The target was an Activator of Hsp90 ATPase homologue 1/2-like C-terminal domain-containing protein from Marinitoga, possibly a single domain of it. The binding site comprised its C-terminal strand, the preceding helix and a nearby loop.

Target sequence: MVETPPIEIIEYFNAPIEKVWNVFVNENGWSPWFTDKMYMELRNEGKITFLWKQLTLGEIVEDEGYIEEIIDKRLIIFWWYKEERGYRSKVEMSFSKDENNGTWLKIIDYTQVYTLDELQIKYGCALGWGQMLNLAKLWIEKGITII

Starting minibinder, 72 residues: GINIKKKGLRPLRVLTFEPDGSIVVDLDILDKDGNVVESARTIIDPDADEDEMFASFKKAFADKPNYEVIKN

The predicted pose of the binder on its target:
């Protein structure tokens, strides 16, 4: 077993917390600004399903997860990337206002890595979060999507 | 809003947010083997309104057949 620190990312959005929250946490998830298809059942133990067609290598990934905890406009914790016994990744997204009516988002990703060979999975997740957050920022702040 | 639609098998979207507020948009279309078959680059002016941004995107992608710029 390899013990690795979680991925931690902090991003700022020049937009009110209500807008930022609703872009990330809604029935349709991160469509249409990041993906073609995603669904979130907005409750504790609610189901998540998603389909990624827009990954760097063009692979189609269809998978599922569930919401562990959701606190309106403050926190969503979910597990996703289903494996035989549980889920590869746990994600915490926390939202807070700044003094200028902008929004801080902190993402902590606890993607599990069991061997040194699997470290590339965690590197890929960090890169993926960066790309997703940039697309979210473009959508939230400029009203532009790149499908 | 403005939608940039890509007609490719493996779209790659790279955004760079500059300190002056401008946004550099780099788009690649990859084939099945990962080769770049088309690239486009544009810069979003921090002070541009939606009409100015749309005109800029239409101009920048005018001769790029795998991209379509749509205003909603």
């Amino acid at each position: 077993m390899v013990e690795t620190p979680p991925i931690e990312i902090i991003e700022y959005f020049n937009a009110p917390i209500e807008k930022v929250w609703n872009v990330f946490v809604n029935e349709n998830g991160w469509s249409p600004w990041f993906t073609d298809k995603m669904y979130m059942e907005l409750r504790n133990e609610g189901k998540i399903t998603f389909l990624w067609k827009q990954l760097t290598l063009g692979e189609i990934v269809e998978d599922e997860g569930y919401i562990e905890e959701i606190i309106d406009k403050r926190l969503i914790i979910f597990w996703w990337y289903k494996e035989e016994r549980g889920y590869r990744s746990k994600v915490e997204m926390s939202f807070s206002k700044d003094e200028n009516n902008g929004t801080w988002l902190k993402i902590i990703d606890y993607t599990q890595v069991y061997t040194l060979d699997e470290l590339q999975i965690k590197y890929g997740c960090a890169l993926g979060w960066g790309q997703m957050l940039n697309l979210a920022k473009l959508w939230i702040e400029k009203g532009i999507t790149i499908i | 809003g403005i939608n940039i639609k890509k007609k490719g098998l493996r779209p790659l979207r790279v955004l760079t947010f500059e300190p002056d507020g401008s946004i550099v948009v780099d788009l690649d279309i990859l084939d099945k083997d990962g080769n770049v078959v088309e690239s486009a680059r544009t810069i979003i002016d921090p002070d541009a309104d939606e009409d100015e941004m749309f005109a800029s995107f239409k101009k920048a992608f005018a001769d790029k057949p795998n991209y379509e710029v749509i205003k909603n």

The binder's first strand paired with the target strand at G143, T145 and I147, while its second strand lay against the target helix around N134 to L138. All structures and binding outcomes were computed, not measured. Each design was made by substituting binder residues in the running best, initially the starting sequence.

## Design 1

With I to V at position 4 and R to Y at position 13, association was predicted to be strongly disfavored relative to the start. V4 kept the strand pairing but lost the side-chain contact with target I146. Y13 lay against target L55, L135 and I146, without arginine's hydrogen bonds to Q131 and the I146 backbone. Either substitution could have been responsible.

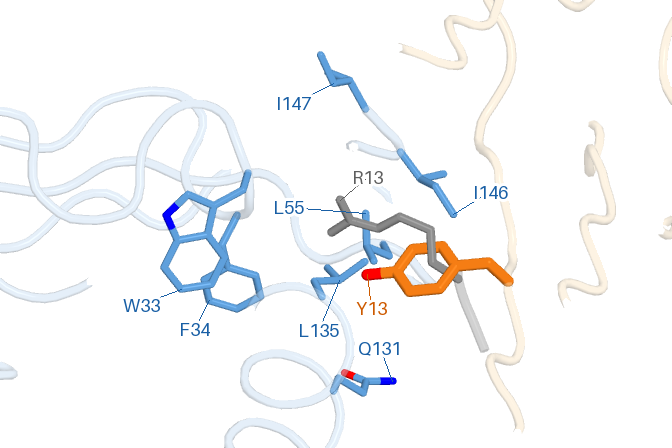
R to Y at position 13 near target L55, L135 and I146, with the old side chain gray, the new one orange and target residues blue. Dashes in these pictures mark polar contacts in a single prediction; the discussion ignores those that don't recur across predictions.

## Design 2

P to S at position 11 and V to I at position 25 gave a predicted affinity gain. Proline had only grazed target Q54, whereas S11 formed backbone hydrogen bonds with target L55 and T56, plausibly helped by the amide hydrogen that proline lacks. The longer I25 settled against target I146. Both substitutions were carried forward, their contributions unseparated.

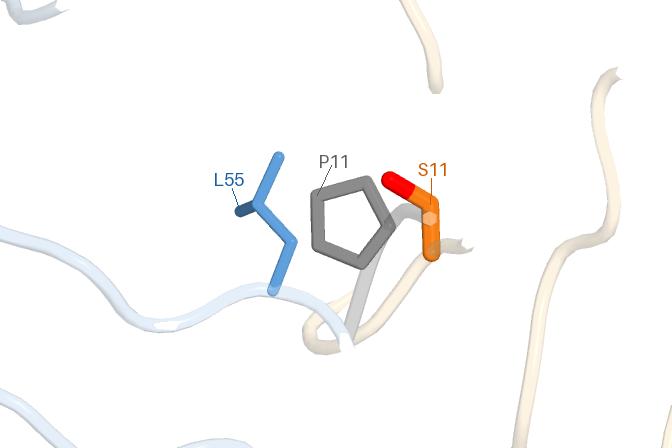
P to S at position 11, beside target L55.

## Design 3

When I to V at position 2 was combined with R to K at position 13, modelled binding dropped sharply. V2 preserved the strand pairing. K13 kept the positive charge but lost contact with target L55 and the hydrogen bond to the I146 backbone. Binder R10 and S11 also lost contacts with the target loop, so the effect may have spread beyond the substituted sites.

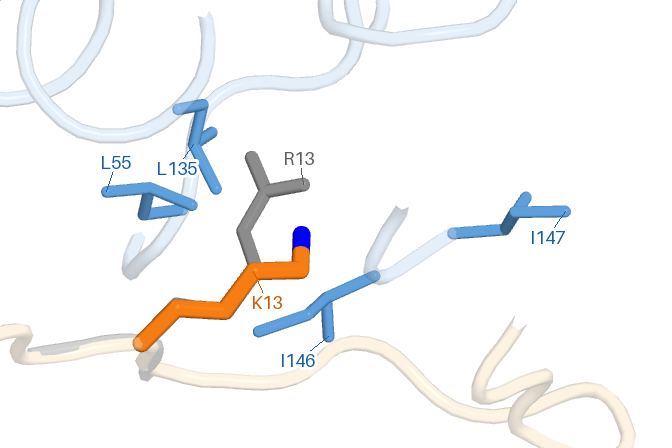
R to K at position 13, near target L55, L135 and I146.

## Design 4

After F to Y at position 17, the binder was predicted to hold the target more loosely than the running best did. The ring still rested against target N134 and K137, and Y17 added hydrogen bonds to the N134 and L138 backbone. However, binder R10 lost target L57, and S11 its bond to target L55. Accommodating the hydroxyl may have disturbed the fit elsewhere.

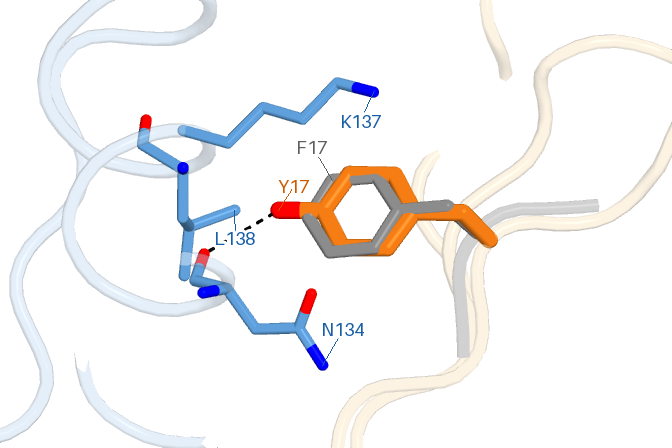
F to Y at position 17, with target N134, K137 and L138.

## Design 5

The predicted effect of K to R at position 5 with R to A at position 13 was neutral. Position 5 only brushed target I147 either way. A13 gave up nearly all of arginine's contacts, while binder K6 and I44 gained contacts with target I147 and K142, respectively. R13 therefore appeared dispensable, although compensation was possible.

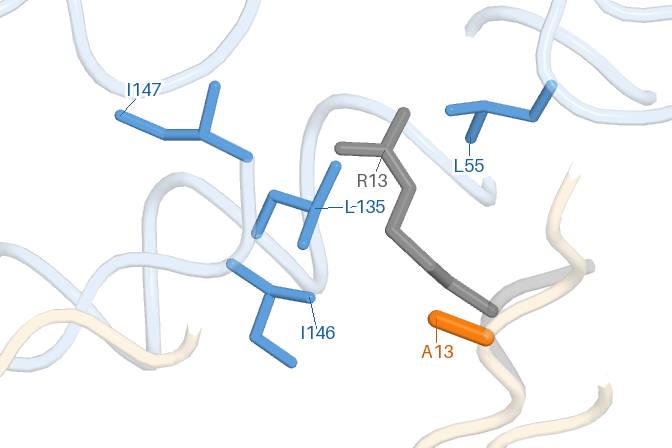
R to A at position 13, near target L55, L135 and I146.

## Design 6

I to V at position 2 with R to F at position 13 strongly disfavored binding in the prediction. V2 again kept its backbone bonds. F13 leaned on target Q131 and L135 but left L55 and I146, and binder I25 also lost target I146. A ring may suit this spot poorly, but V2, shared with design 3, could not be excluded as the cause.

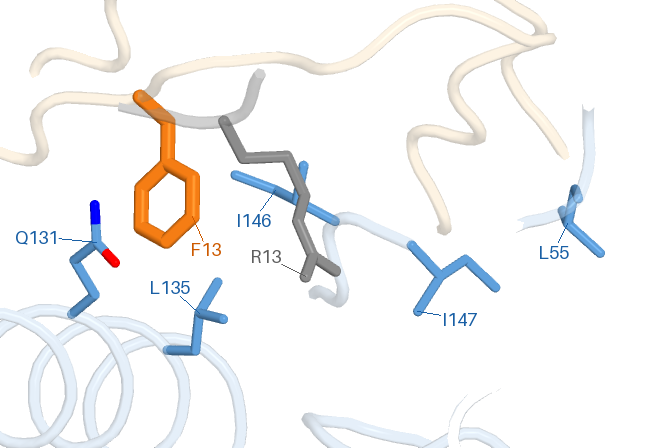
R to F at position 13, near target Q131, L135 and I146.

## Design 7

For the binder carrying K to Y at position 6 and F to V at position 17, predicted association was weaker than for the running best. Y6 lay against target I146 and I147 but lacked lysine's hydrogen bonds to the I147 backbone. V17, probably too short, no longer reached target N134 and K137. Both the strand pairing and the helix contact thus shrank.

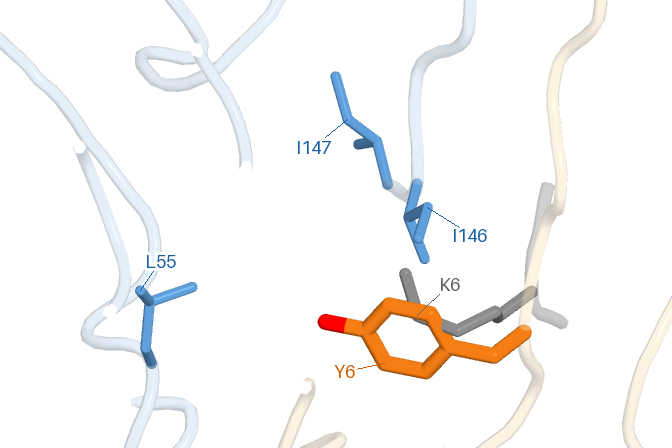
K to Y at position 6, with target L55, I146 and I147.

## Design 8

G to H at position 1 produced a computed gain in affinity. Glycine had made only glancing contact with target G143, whereas histidine rested against both G143 and W139. Its ring probably covered tryptophan surface that glycine could not reach. At the target loop, the bond to L55 passed from binder S11 to R10. This design became the running best.

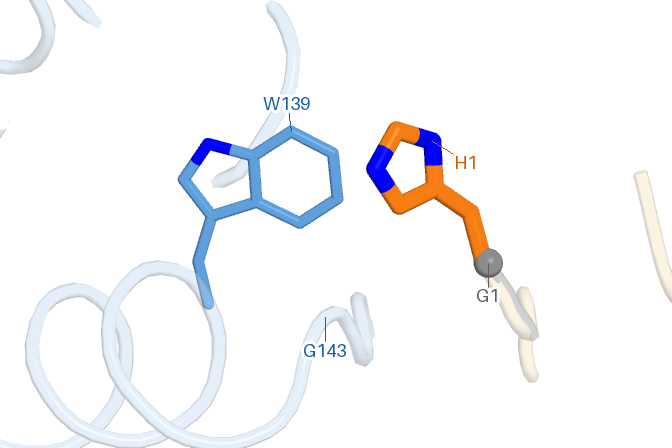
G to H at position 1, with target W139 and G143.

## Design 9

With K to E at position 5 and L to N at position 15, modelled binding fell steeply. Position 5 stayed peripheral. N15 hydrogen-bonded to target N134 but lost leucine's contact with L135, and binder F17 and I25 lost target N134 and I146, respectively. A polar amide probably suited the surface of target L135 and L138 poorly, though the charge reversal may have contributed.

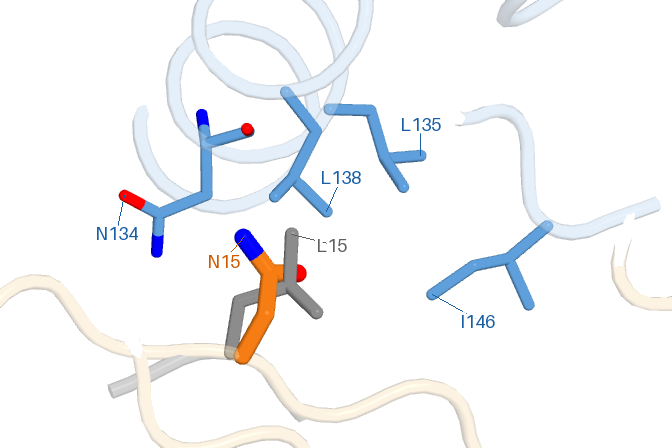
L to N at position 15, with target N134, L135 and L138.

## Design 10

After K to N at position 6 and R to E at position 10, the binder was expected to hold on about as tightly as the running best. N6 kept the backbone pairing with target I147. E10 touched only target L55, giving up arginine's hydrogen bonds and its contacts along T56 to G58. The contacts did not explain why this loss was tolerated.

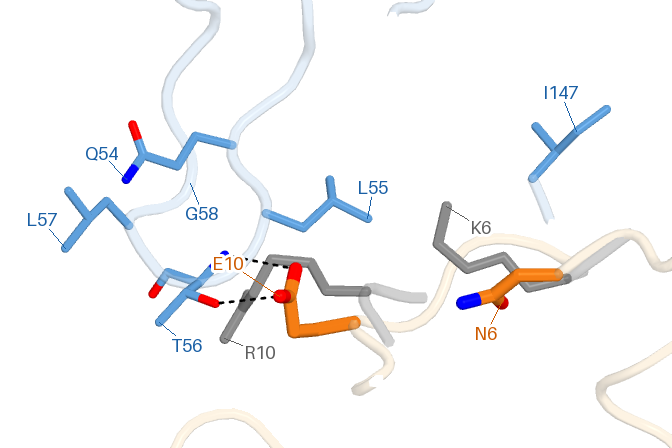
R to E at position 10 and K to N at position 6, with target L55 to G58 and I147.

## Design 11

I to E at position 2 together with F to Y at position 17 was predicted to be worse. E2 lost the backbone pairing with target G143 and T145, Y17 again bonded to the target N134 backbone, and the binder adopted a different pose. Glutamate favors strands less than isoleucine does, but Y17 had already been unfavorable alone.

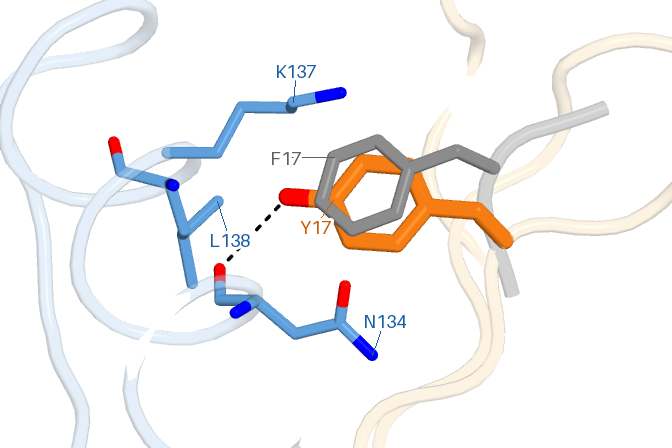
F to Y at position 17, with target N134, K137 and L138.

## Design 12

H to M at position 1 with S to P at position 11 disfavored modelled binding. M1 retained target W139 but lost G143. Neither residue at position 11 made a lasting target contact here, yet neighboring R10 lost its hydrogen bonds to the target L55 and T56 backbone. Proline may have acted indirectly, by constraining the binder's backbone.

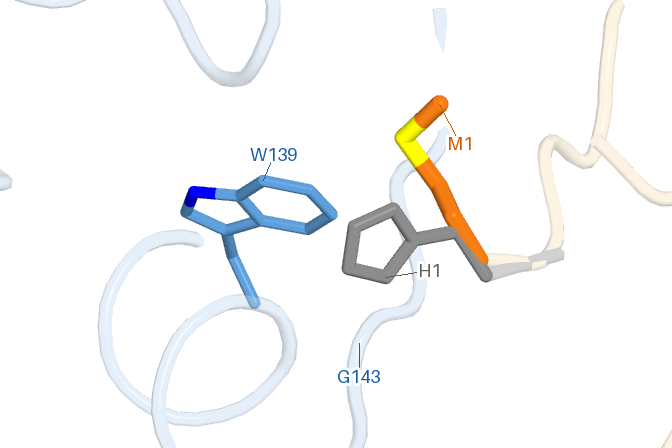
H to M at position 1, with target W139 and G143.

## Design 13

With S to G at position 11 and M to A at position 53, predicted association was disfavored relative to the running best. G11 only skimmed target L55. In the binder's helix, A53 lost methionine's contact with target I144. Uncovering that hydrophobic side chain was a plausible cost, as was the added flexibility of glycine.

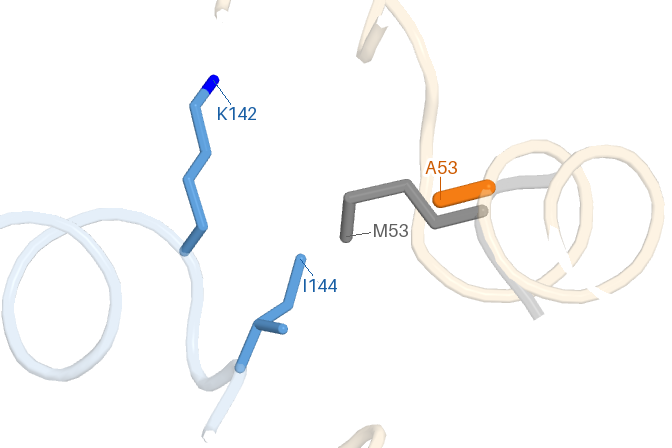
M to A at position 53, with target K142 and I144.

## Design 14

R to Y at position 10 brought a predicted loss of affinity. Tyrosine abandoned arginine's contacts with target L55 to G58, and binder R13 and I25 lost target I146, although binder K6 and L12 gained contacts. Because design 10 had tolerated glutamate here, the wider rearrangement seemed a likelier cause than the absence of arginine alone.

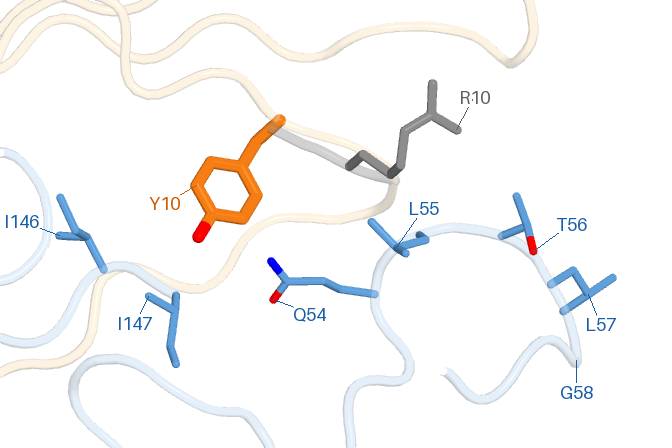
R to Y at position 10, with target L55 to G58 and I146.

## Design 15

On changing I to F at position 4, computed binding dropped markedly. F4 kept the backbone bonds to target T145 and I147 and touched I144 as well as I146. However, binder K6 lost its backbone pairing with target I147. The larger ring may have pried apart the end of the paired strands.

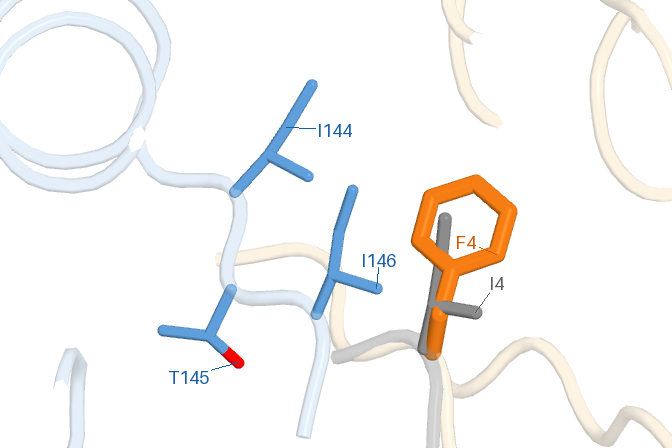
I to F at position 4, with target I144, T145 and I146.

## Design 16

After G to A at position 8 and R to Q at position 13, the binder was predicted to hold the target more tightly. Position 8, in a loop, stayed clear of the target. Q13 gave up arginine's contacts with target I146 and only grazed L135. Meanwhile binder K6 gained contact with target I146 and I147, and S11 regained its bond to target L55 as R10 lost its own. A stiffer loop or less crowding at position 13 could have helped. Both substitutions were carried forward.

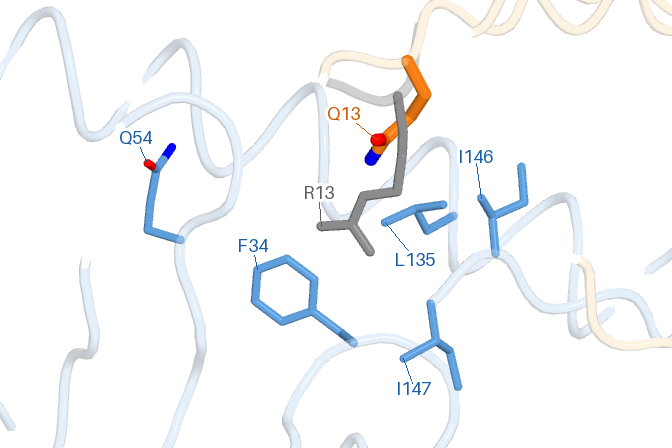
R to Q at position 13, near target L135, I146 and I147.

## Design 17

The predicted outcome of R to M at position 10 with F to L at position 17 was much worse. M10 lay against target L55 and T56 but lost the hydrogen bond to T56 and the contacts with L57 and G58. L17, like valine earlier, did not engage the target helix, and binder L15 lost target L135. Contact thus thinned at both loop and helix.

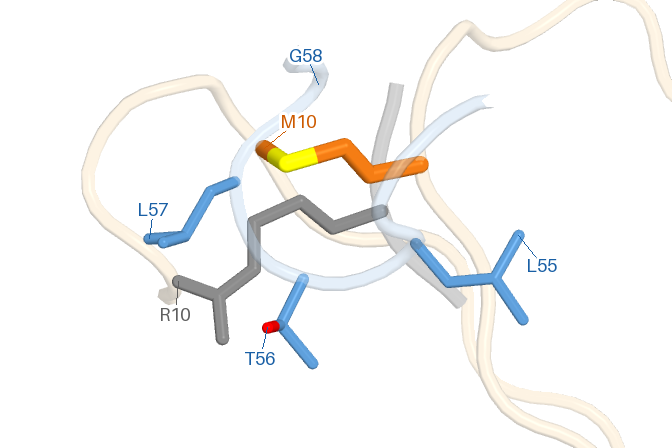
R to M at position 10, with target L55 to G58.

## Design 18

L to M at position 12 had a neutral influence on predicted binding. Leucine had been at the fringe of target T56, and methionine made no persistent contact, so little appeared to be at stake. The running best was retained.

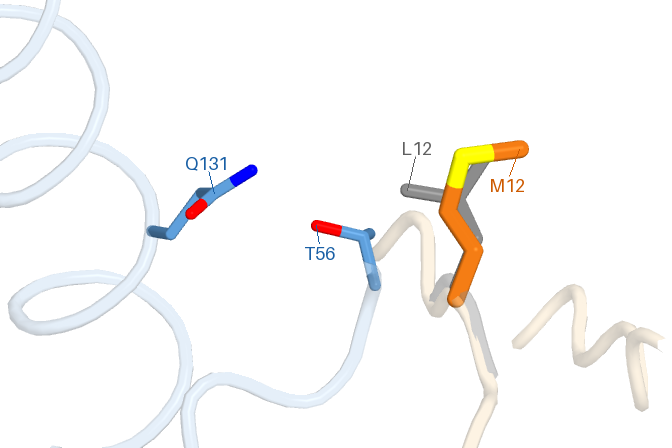
L to M at position 12, with target T56 and Q131.

## Design 19

With H to M at position 1 and S to P at position 11, now on the updated running best, predicted association was strongly disfavored. M1 again lost target G143. P11 touched target L55 but lacked serine's hydrogen bonds to L55 and T56, and binder R10 and K6 lost contacts too. The penalty probably exceeded that in design 12 because S11 now had bonds to lose.

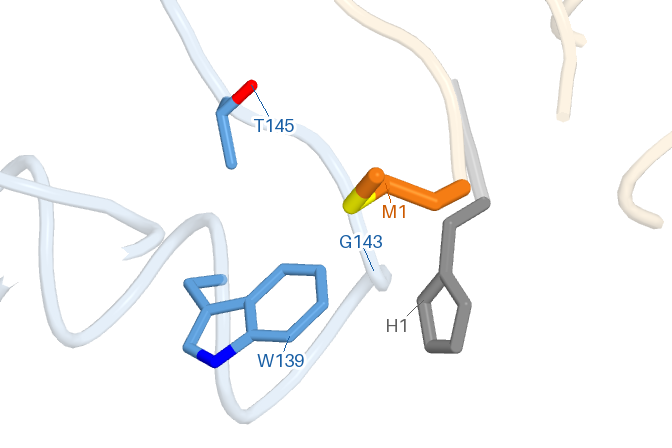
H to M at position 1, with target W139, G143 and T145.

## Final design

Design 16 was the best overall, with a confidently modelled interface and predicted binding far better than the start. It carried H1, A8, S11, Q13 and I25.

Final sequence: HINIKKKALRSLQVLTFEPDGSIVIDLDILDKDGNVVESARTIIDPDADEDEMFASFKKAFADKPNYEVIKN

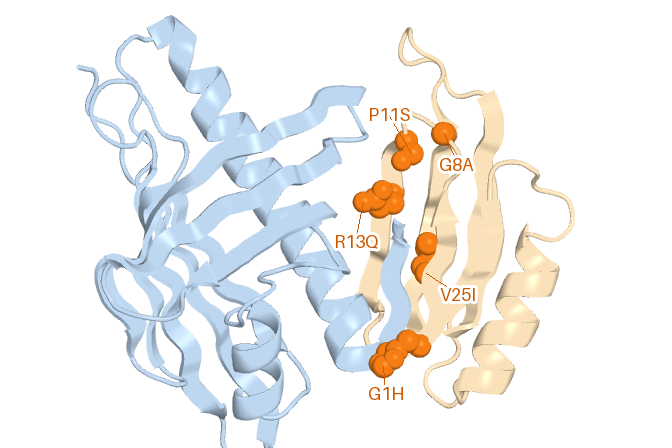
The final complex, with the target pale blue, the binder pale orange and side chains differing from the start as orange spheres.

The predictions favored unbroken backbone pairing of binder positions 2, 4 and 6 with target G143, T145 and I147, with isoleucine at 2 and 4 and histidine at 1 against target W139. They also favored a hydrophobic face: binder L15 and F17 along the target helix, I25 and L27 against target I146, and I44, M53 and F57 against target I144. Of these, positions 27, 44 and 57 were never varied. At the target loop, the preferred arrangement was arginine at binder position 10, though glutamate was tolerated, and serine at 11, whose backbone could bond to the target. Position 13 needed little direct contact and accepted glutamine or alanine.

Single substitutions argued against phenylalanine at position 4 and tyrosine at 10 or 17. Paired substitutions argued less firmly against proline at 11, lysine or an aromatic ring at 13, asparagine at 15, and smaller side chains at 2, 4, 17 or 53. Added local contacts were generally not favored when they came at the expense of the strand pairing or the neighboring fit.